# A minibinder against peptide deformylase

The target is peptide deformylase from Elusimicrobiota.

Target sequence: MAVLKICRYGEPVLRQRTKPAEYGEIAGRLPELLRDMWDTCAAANGVGLAANQIGLPLRLAVIALPVGKDQVRRFVLLNPKIVGKAGLMEEDEGCLSFPGFFAPTKRYAEVKVRAQDEEGRHYELSARGLLAKALQHEIDHLDGKLLIDRVAPVDKSQVKDHLKEVVRSWDKPQSNKAGQKQNGKA

Starting binder sequence: QIYEELSPREAIRRLADFFEQTDDDRELAAAAQELLQRTTDERTRRYLFDLFLRFERSIAEEEQ

Backbone model:
């Protein structure tokens, strides 16, 4: 069992759109692959990991959702597809391919996903909150989409004016809130 | 003995200077990325990363 290298932004595999995998073709190696993916996700303090992020253009992802004190609920997402979506949420979101960084993104507040589990059995999952965000994040990876695709384009004049204001104000430090959990788990 | 690390103020001042010198999204994205790699302050890194992502998004939309 091994902690695998996580691909970083700019690596081409992160932009590859995955095709559905045939469970029968991967069943023999899937248990070891899943253990490696969970070990890799855990070592990076992530909530989720897509196979693209470890260099495999395979339509497979894992989620390790914290659900209580020292409790983690695990999901295997083989061939996942969003089949229902509703509402909107905007929260900070991170990615293991951009370690240590968060940006606000807009996501559906609720999603319904169809997928296969570690034994190739089909299931359906309805989700809200952190799980809904994690599902959308991991499925984006499997579609070759990244956080960059979920943020608003830059407003250059607004940034320019803000930077001038900050430079002028350097004798007045601002307070900030420290340490959000990395949303690369989502 | 020579450090390439930038303080938060050095990083932000350089970024402000880039905005005065160019309007090119690719140049500004590259500047944000370079500054991000030379900065260790977490708040400053979060700001630079958000800008980098937004510039990359603007570039992607222009190429459509």
């Amino acid at each position: 069992m091994a902690v695998l290298k996580i691909c970083r932004y700019g690596e081409p595999v992160l932009r590859q759109r995955t095709k559905p995998a045939e469970y029968g073709e991967i069943a023999g190696r899937l248990p070891e692959l899943l253990r490696d993916m969970w070990d890799t996700c855990a070592a990076a303090n992530g909530v989720g990991l897509a196979a693209n992020q470890i260099g495999l253009p395979l339509r497979l992802a894992v989620i390790a959702l914290p659900v209580g004190k020292d409790q983690v609920r695990r999901f295997v997402l083989l061939n996942p597809k969003i089949v229902g979506k509703a509402g909107l949420m905007e929260e900070d979101e991170g990615c293991l391919s951009f370690p240590g960084f968060f940006a606000p993104t807009k996501r559906y507040a609720e999603v319904k996903v169809r997928a296969q589990d570690e034994e190739g059995r089909h299931y359906e999952l309805s989700a809200r909150g952190l799980l809904a965000k994690a599902l959308q994040h991991e499925i984006d990876h499997l579609d070759g989409k990244l956080l960059i695709d979920r943020v608003a384009p830059v407003d250059k004049s607004q940034v320019k004016d803000h930077l001038k204001e900050v430079v002028r104000s350097w004798d007045k430090p601002q307070s900030n809130k420290a340490g959000q959990k990395q949303n690369g788990k989502a | 003995q020579i450090y390439e690390e930038l303080s938060p103020r050095e990083a932000i001042r350089r970024l402000a200077d880039f905005f005065e010198q160019t309007d090119d999204d690719r140049e500004l994205a590259a500047a944000a990325q370079e500054l991000l790699q030379r900065t260790t302050d977490e708040r400053t890194r979060r700001y630079l990363f958000d800008l980098f992502l937004r510039f990359e998004r603007s570039i992607a939309e222009e190429e459509q």

All structures and outcomes described here are model predictions rather than experimental results.

## The edges of the interface

The first variant is R9Q/E20D, and it is predicted to bind about as tightly as the starting design. Both substitutions sit in binder helix 1. Neither sequence settles convincingly on the target, so there are no contacts to compare, and the starting design remains the running best.

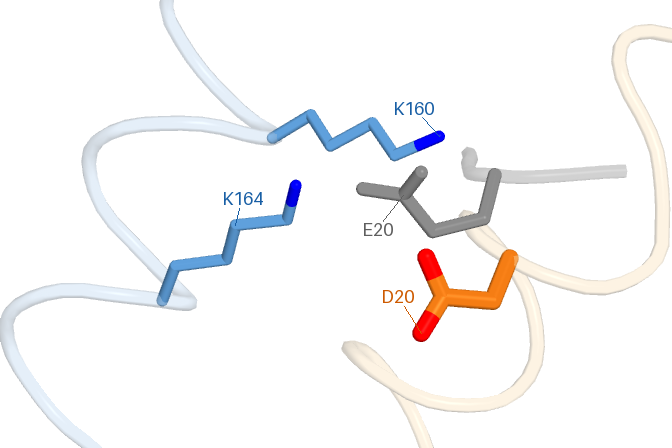
E20D beside target K160 and K164, with the old side chain gray, the new one orange and the target's residues blue. Here and below, any dashes link polar atoms that lie close in one sampled model; only those that persist from model to model count as bonds in the text.

D25N/A60E is classed as enhancing predicted affinity. A defined complex now appears. In binder helix 2, N25 hydrogen-bonds to the target's K156, while E60 in helix 3 forms a salt bridge with the target's R15, despite the like charge of target D149 nearby. Either could help fix the orientation, and both are carried forward.

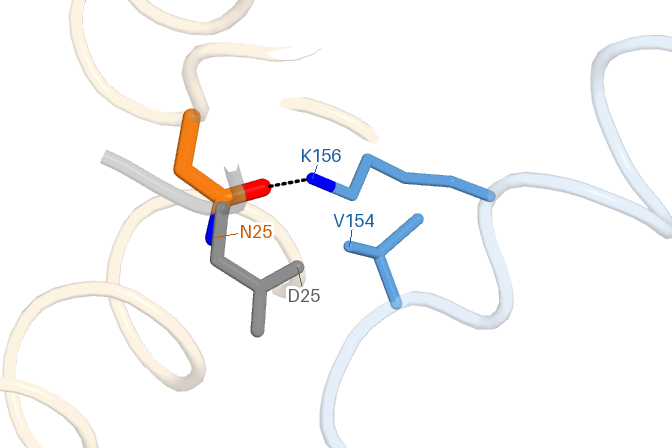
D25N with target V154 and K156.

With D50T/E56L applied to helix 3, modelled binding improves. L56 gives up the glutamate's hydrogen bond to the target's Y9, but still lies against that ring and adds target I148, a pair of neighbours that should suit leucine. T50 only grazes target A103 and P104, much as D50 grazed V151, and the binder's R54 gains a backbone hydrogen bond to target P153. This becomes the running best.

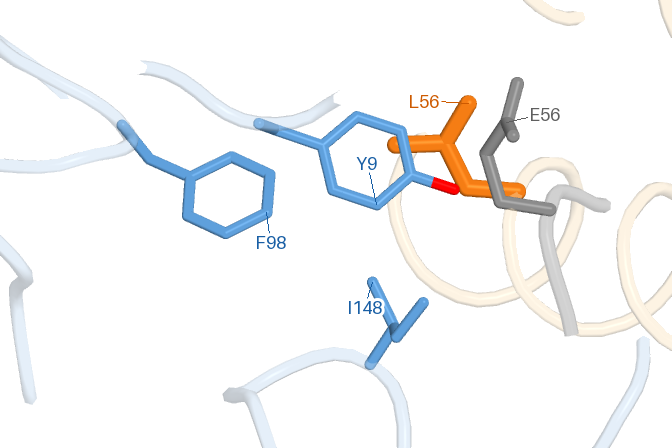
E56L with target Y9, F98 and I148.

## The target's K156–W170 helix and the F98–A103 stretch

Next comes E20Q/L51Y, a far looser binder than the running best by prediction. The model can no longer place it reliably. Glutamine removes the charge with which E20 paired with target K160 and K164, and tyrosine may be too bulky where L51, in helix 3, met target V159. Either could be responsible.

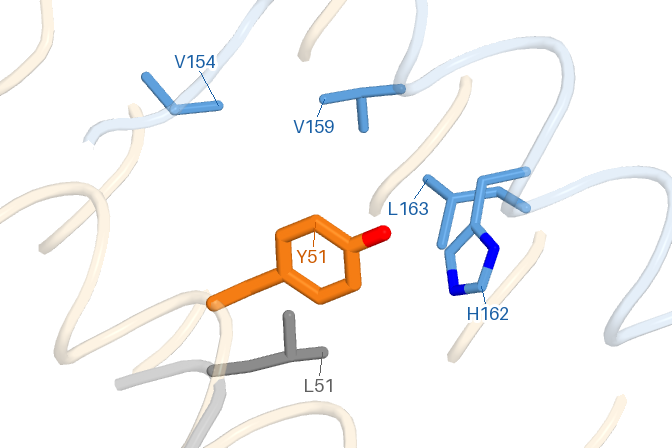
L51Y with target V154, V159, H162 and L163.

For R9L/R13I/F19Y/L53M, the verdict is a large drop in predicted affinity. No dependable complex remains. The two arginines had rested on target W170, F19 had lain among target K156, V159, K160 and L163, and L53 had met target F98, L147, I148 and V151. Disturbing either of those last two largely nonpolar sites seems the likelier cause.

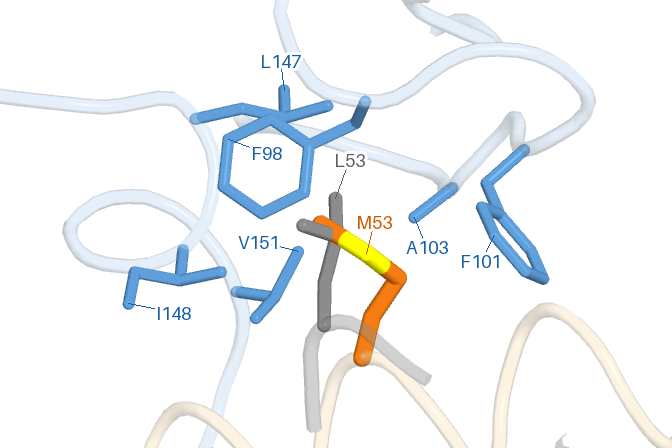
L53M with target F98, F101, A103, L147, I148 and V151.

With R46I/F49I in helix 3, binding is expected to weaken sharply. The binder's placement again becomes uncertain. R46 had formed a salt bridge with target D92, and F49 had spread across target F98, F101, F102 and A103. Isoleucine, shorter and branched near the backbone, may be unable to cover that surface.

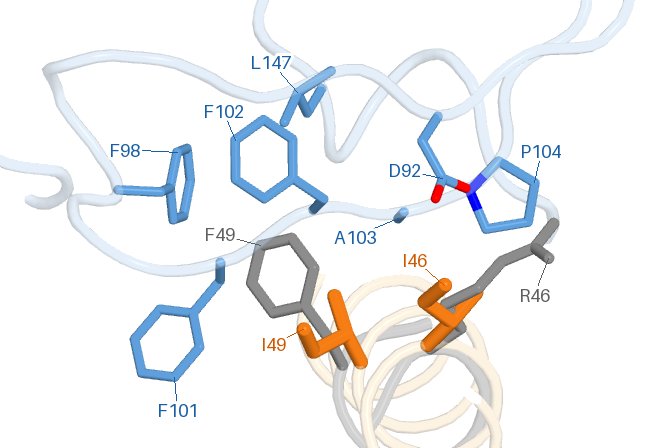
F49I and R46I, with the variant laid onto the earlier design's pose, beside target D92, F98, F101–P104 and L147.

The variant L15K/L28Y/Y47S/E60R is predicted to bind far more loosely than the running best. It has no settled position on the target. Binder L15 and Y47 both contacted target L163, for which lysine and serine are probably poor partners, and L28 leaned on target K156. Meanwhile, E60R puts a positive charge where glutamate paired with the target's R15.

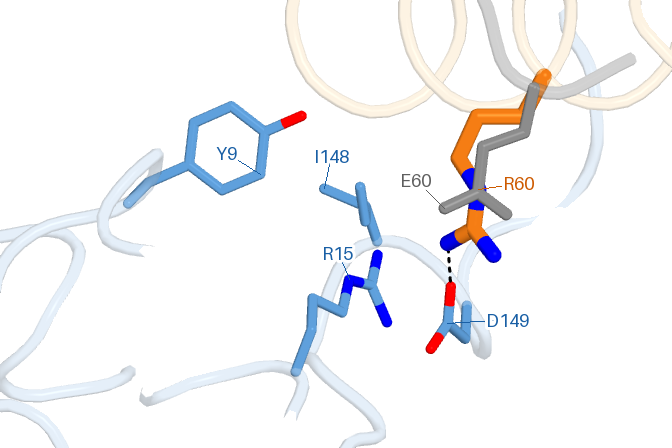
E60R with target Y9, R15, I148 and D149.

R9Q/R13Q/R46A/T50I comes out neutral in predicted affinity. Both glutamines still rest on target W170, so that contact does not require arginine. A46 loses the salt bridge to target D92, while I50 meets target F101 and A103, and the binder's E61 pairs with target K106. Gains may offset losses, but R46 looks dispensable, which points toward F49I as the trouble in R46I/F49I. The running best stands.

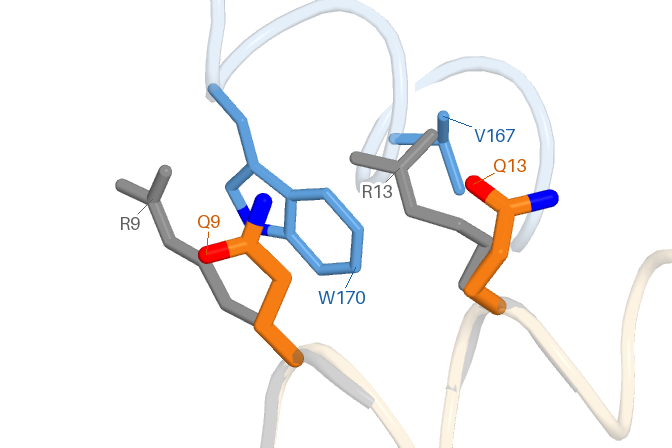
R13Q and R9Q beside target V167 and W170, with the old binder laid onto the new pose.

With F19Y/L53T applied, predicted binding falls steeply. The model finds no trustworthy arrangement. F19Y adds a hydroxyl near target V159 and L163, and L53T puts a small polar residue into the hydrophobic patch around target F98 and I148. Both variants carrying F19Y also change L53, so the two positions cannot be separated.

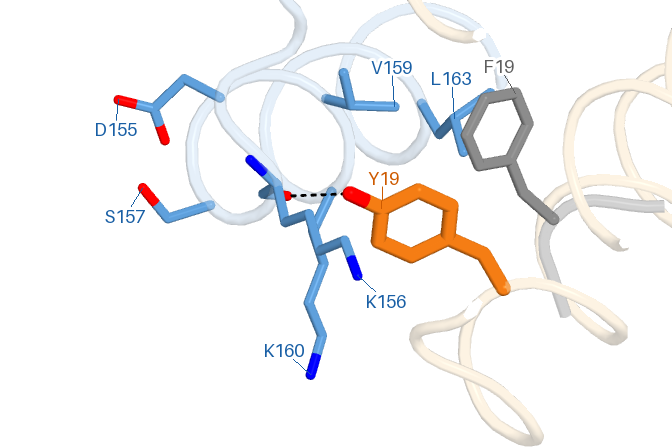
F19Y with target D155, K156, S157, V159, K160 and L163.

Y47W/F49R gives a binder predicted to be about as tight as the running best. W47 keeps target L163 and adds V159. R49 stays against target F101 and F102, where its long chain and flat guanidinium group could stand in for a ring. Binder L53 moves toward those same phenylalanines and away from target L147 and V151. Position 49 apparently need not be aromatic, but neither substitution is kept.

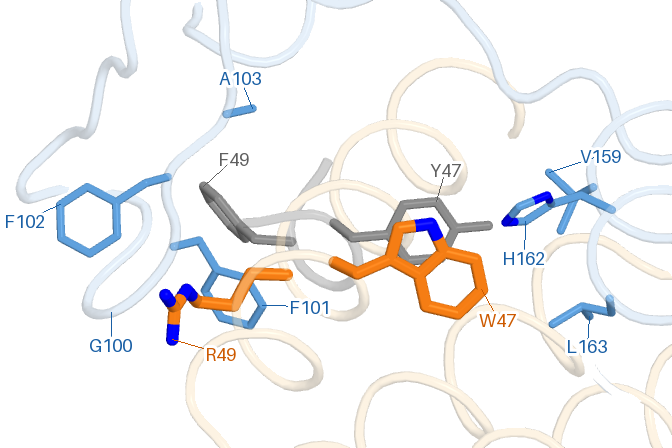
F49R and Y47W with target G100–A103, V159, H162 and L163.

F19L/F49V is classed as strongly reducing predicted affinity. The binder shifts on the target. L19 keeps target L163 and picks up K164, but loses K156, V159 and K160, while V49 holds F101 and F102 without F98 or A103. Binder R9 and R13 leave target W170, and a new salt bridge from D23 to target K160 does not make up the difference. Hydrophobicity alone seems insufficient without the right size and shape.

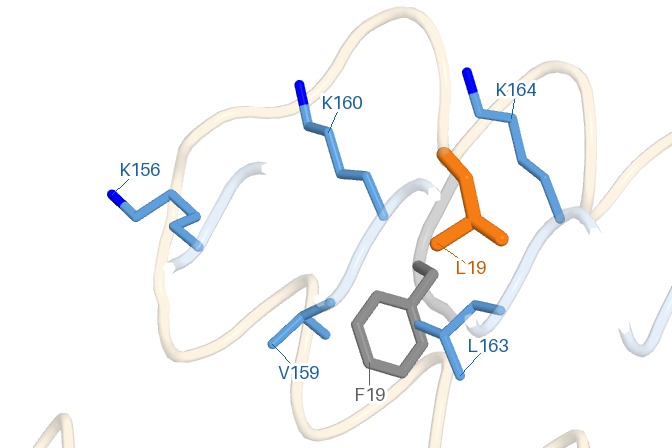
F19L with target K156, V159, K160, L163 and K164.

## Helix 3 and the target's loops

With T50S/E60K applied, binding is expected to weaken. The binder again shifts. K60 makes no lasting contact, whereas E60 engaged the target's Y9, R15 and I148, and S50 now meets target F101 instead of brushing A103 and P104. As with E60R, reversing the charge beside target R15 is a plausible cause, though T50S may contribute.

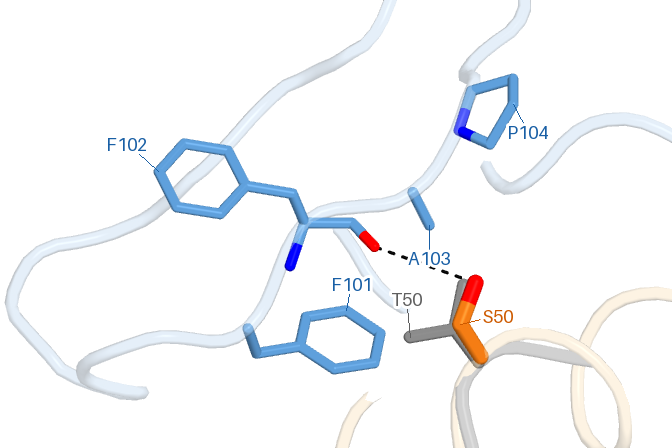
T50S beside target F101–P104, with the old binder laid onto the new pose.

The variant R9E/E20K/L28D/F55T is a far looser binder in the prediction. No reliable complex forms. E20K sets a lysine against target K160 and K164, where repulsion is likely. L28D and F55T strip nonpolar cover from target K156 and, in the case of F55, V154, while R9E alters a contact with target W170. The blame cannot be apportioned.

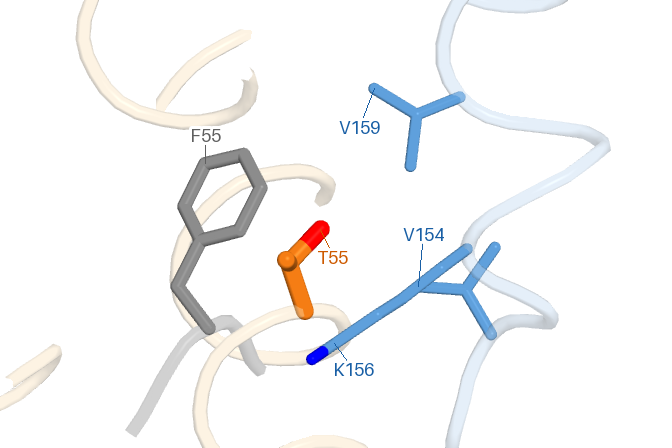
F55T with target V154, K156 and V159.

F19E/L36W/F49W/R54M ranks as a major loss of predicted affinity. The binder's position is left unresolved. Glutamate brings charge into the nonpolar site of F19, and two tryptophans may crowd target F101, which L36 and F49 both touched. Methionine also cannot reproduce the side-chain hydrogen bonds from R54 to the backbone of target A152 and P153.

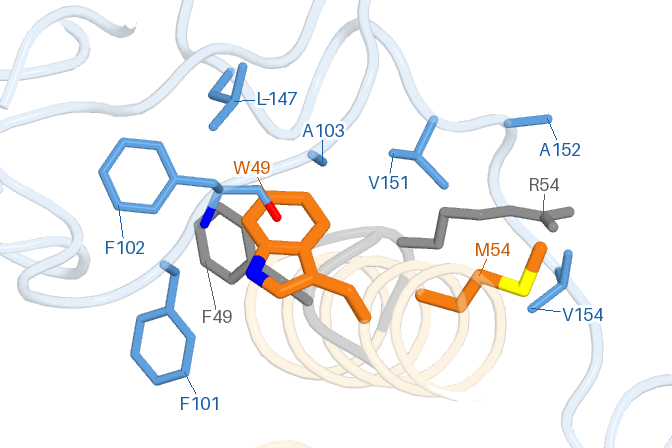
R54M and F49W with target F101–A103, L147, V151, A152 and V154.

## Around the target's L163, F101 and V154

With P8A/A16L/A32T/F49M applied, modelled binding improves greatly. In helix 1, A16 had only skimmed target L163 and V167, whereas L16 sits firmly against both and K164, and binder I12 joins it at L163. A8 brushes target W170, and T32 makes no lasting contact.

M49 touches only target F101, less than the phenylalanine covered, but binder F52 now joins it there and T50 hydrogen-bonds to the backbone of target F102. Filling the space at position 16 is an attractive explanation, although no substitution is tested alone. All four enter the running best.

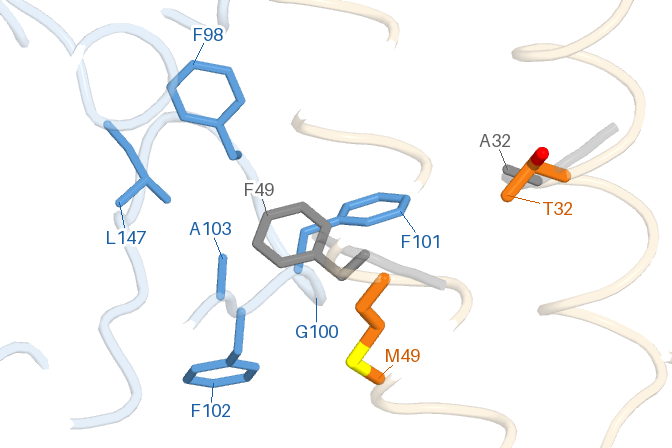
F49M and A32T with target F98, G100–A103 and L147.

D23Q/F55R is predicted to bind far more loosely than the new running best. Q23, in the loop after helix 1, touches target K156 but lacks the backbone hydrogen bond D23 made to it, and the bond from binder N25 disappears too. R55 scarcely reaches target V154, where F55 covered both V154 and K156. Removing an acid and adding a base near that lysine probably hurts, as may losing the ring.

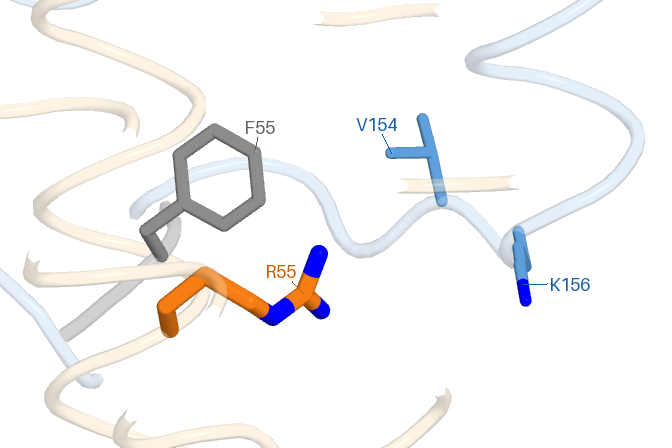
F55R with target V154 and K156.

R13Y/L16A/R43E/L56E is classed as sharply lowering predicted affinity. Y13 gains closer contact with target V167 and W170 and a hydrogen bond to D171, and position 43 stays clear of the target. However, A16 retains only target L163, and E56 loses target F98 and merely grazes Y9 and I148. These two reversions support the value of the leucines, without saying which matters more.

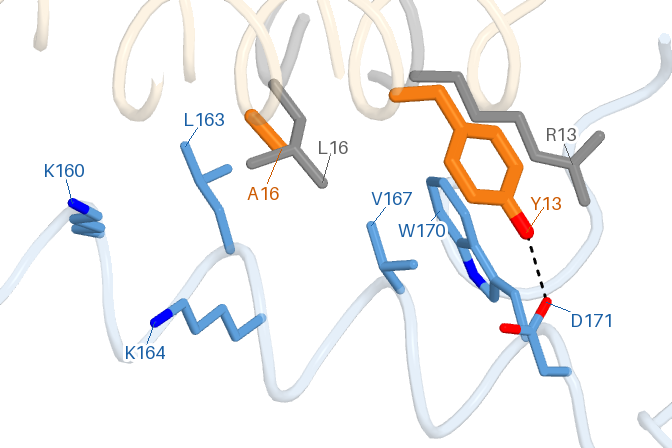
L16A and R13Y with target K160, L163, K164, V167, W170 and D171.

With L16V/M49H applied, binding is expected to be much weaker. V16 keeps target L163 and K164 but falls short of V167. H49 contacts target F101 and F102 and hydrogen-bonds to the backbone of G100, while binder T50 loses its bond to F102. The contact changes are modest for so large a drop and do not fully explain it.

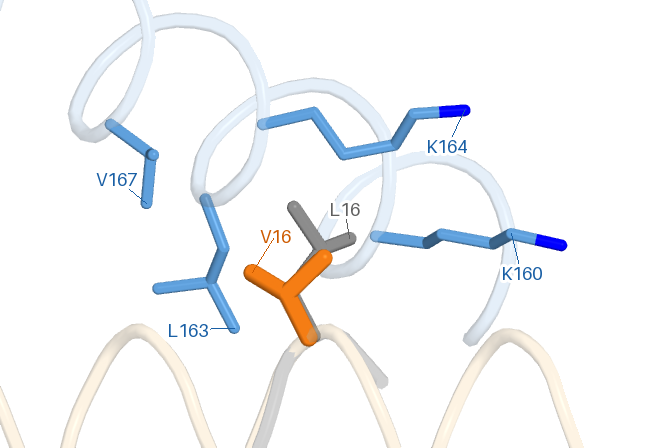
L16V with target K160, L163, K164 and V167.

## What this target wants

The best design overall carries P8A/A16L/D25N/A32T/F49M/D50T/E56L/A60E. It is predicted to bind far better than the start, with a confidently modelled interface.

Final binder sequence: QIYEELSAREAIRRLLDFFEQTDDNRELAAATQELLQRTTDERTRRYLMTLFLRFLRSIEEEEQ

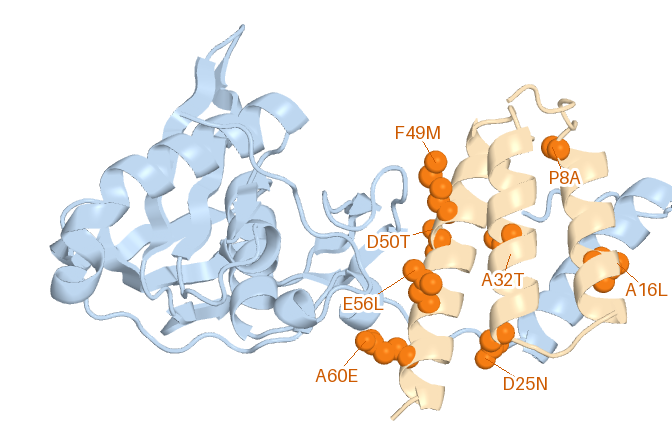
The final complex, with the target pale blue, the binder pale orange and side chains that differ from the start as orange spheres.

The predictions favor nonpolar cover over two target surfaces, although every lesson comes from combined substitutions. Against the target's K156–W170 helix, they favor phenylalanine at binder position 19 and leucine at 16, supported by I12, L15, Y47 and L51. Against target F98, F101, I148 and Y9, they favor leucines at 53 and 56. Position 49 does well with methionine and accommodates phenylalanine or arginine, whereas variants with isoleucine, valine, histidine or tryptophan there all fare badly.

Between these surfaces, the preferred design has F55 over target V154 and K156, and R54 and R57 hydrogen-bonding to the target's backbone along I148–P153. At the edges, the models favor E20 near target K160, D23 and N25 at K156, and E60 at R15. Binder positions 9, 13 and 46 look more forgiving.

The predictions argue against placing positive charge opposite the target's lysines or R15, shortening L16 or L56, and replacing F19, L53 or F55, even where the replacement looks conservative.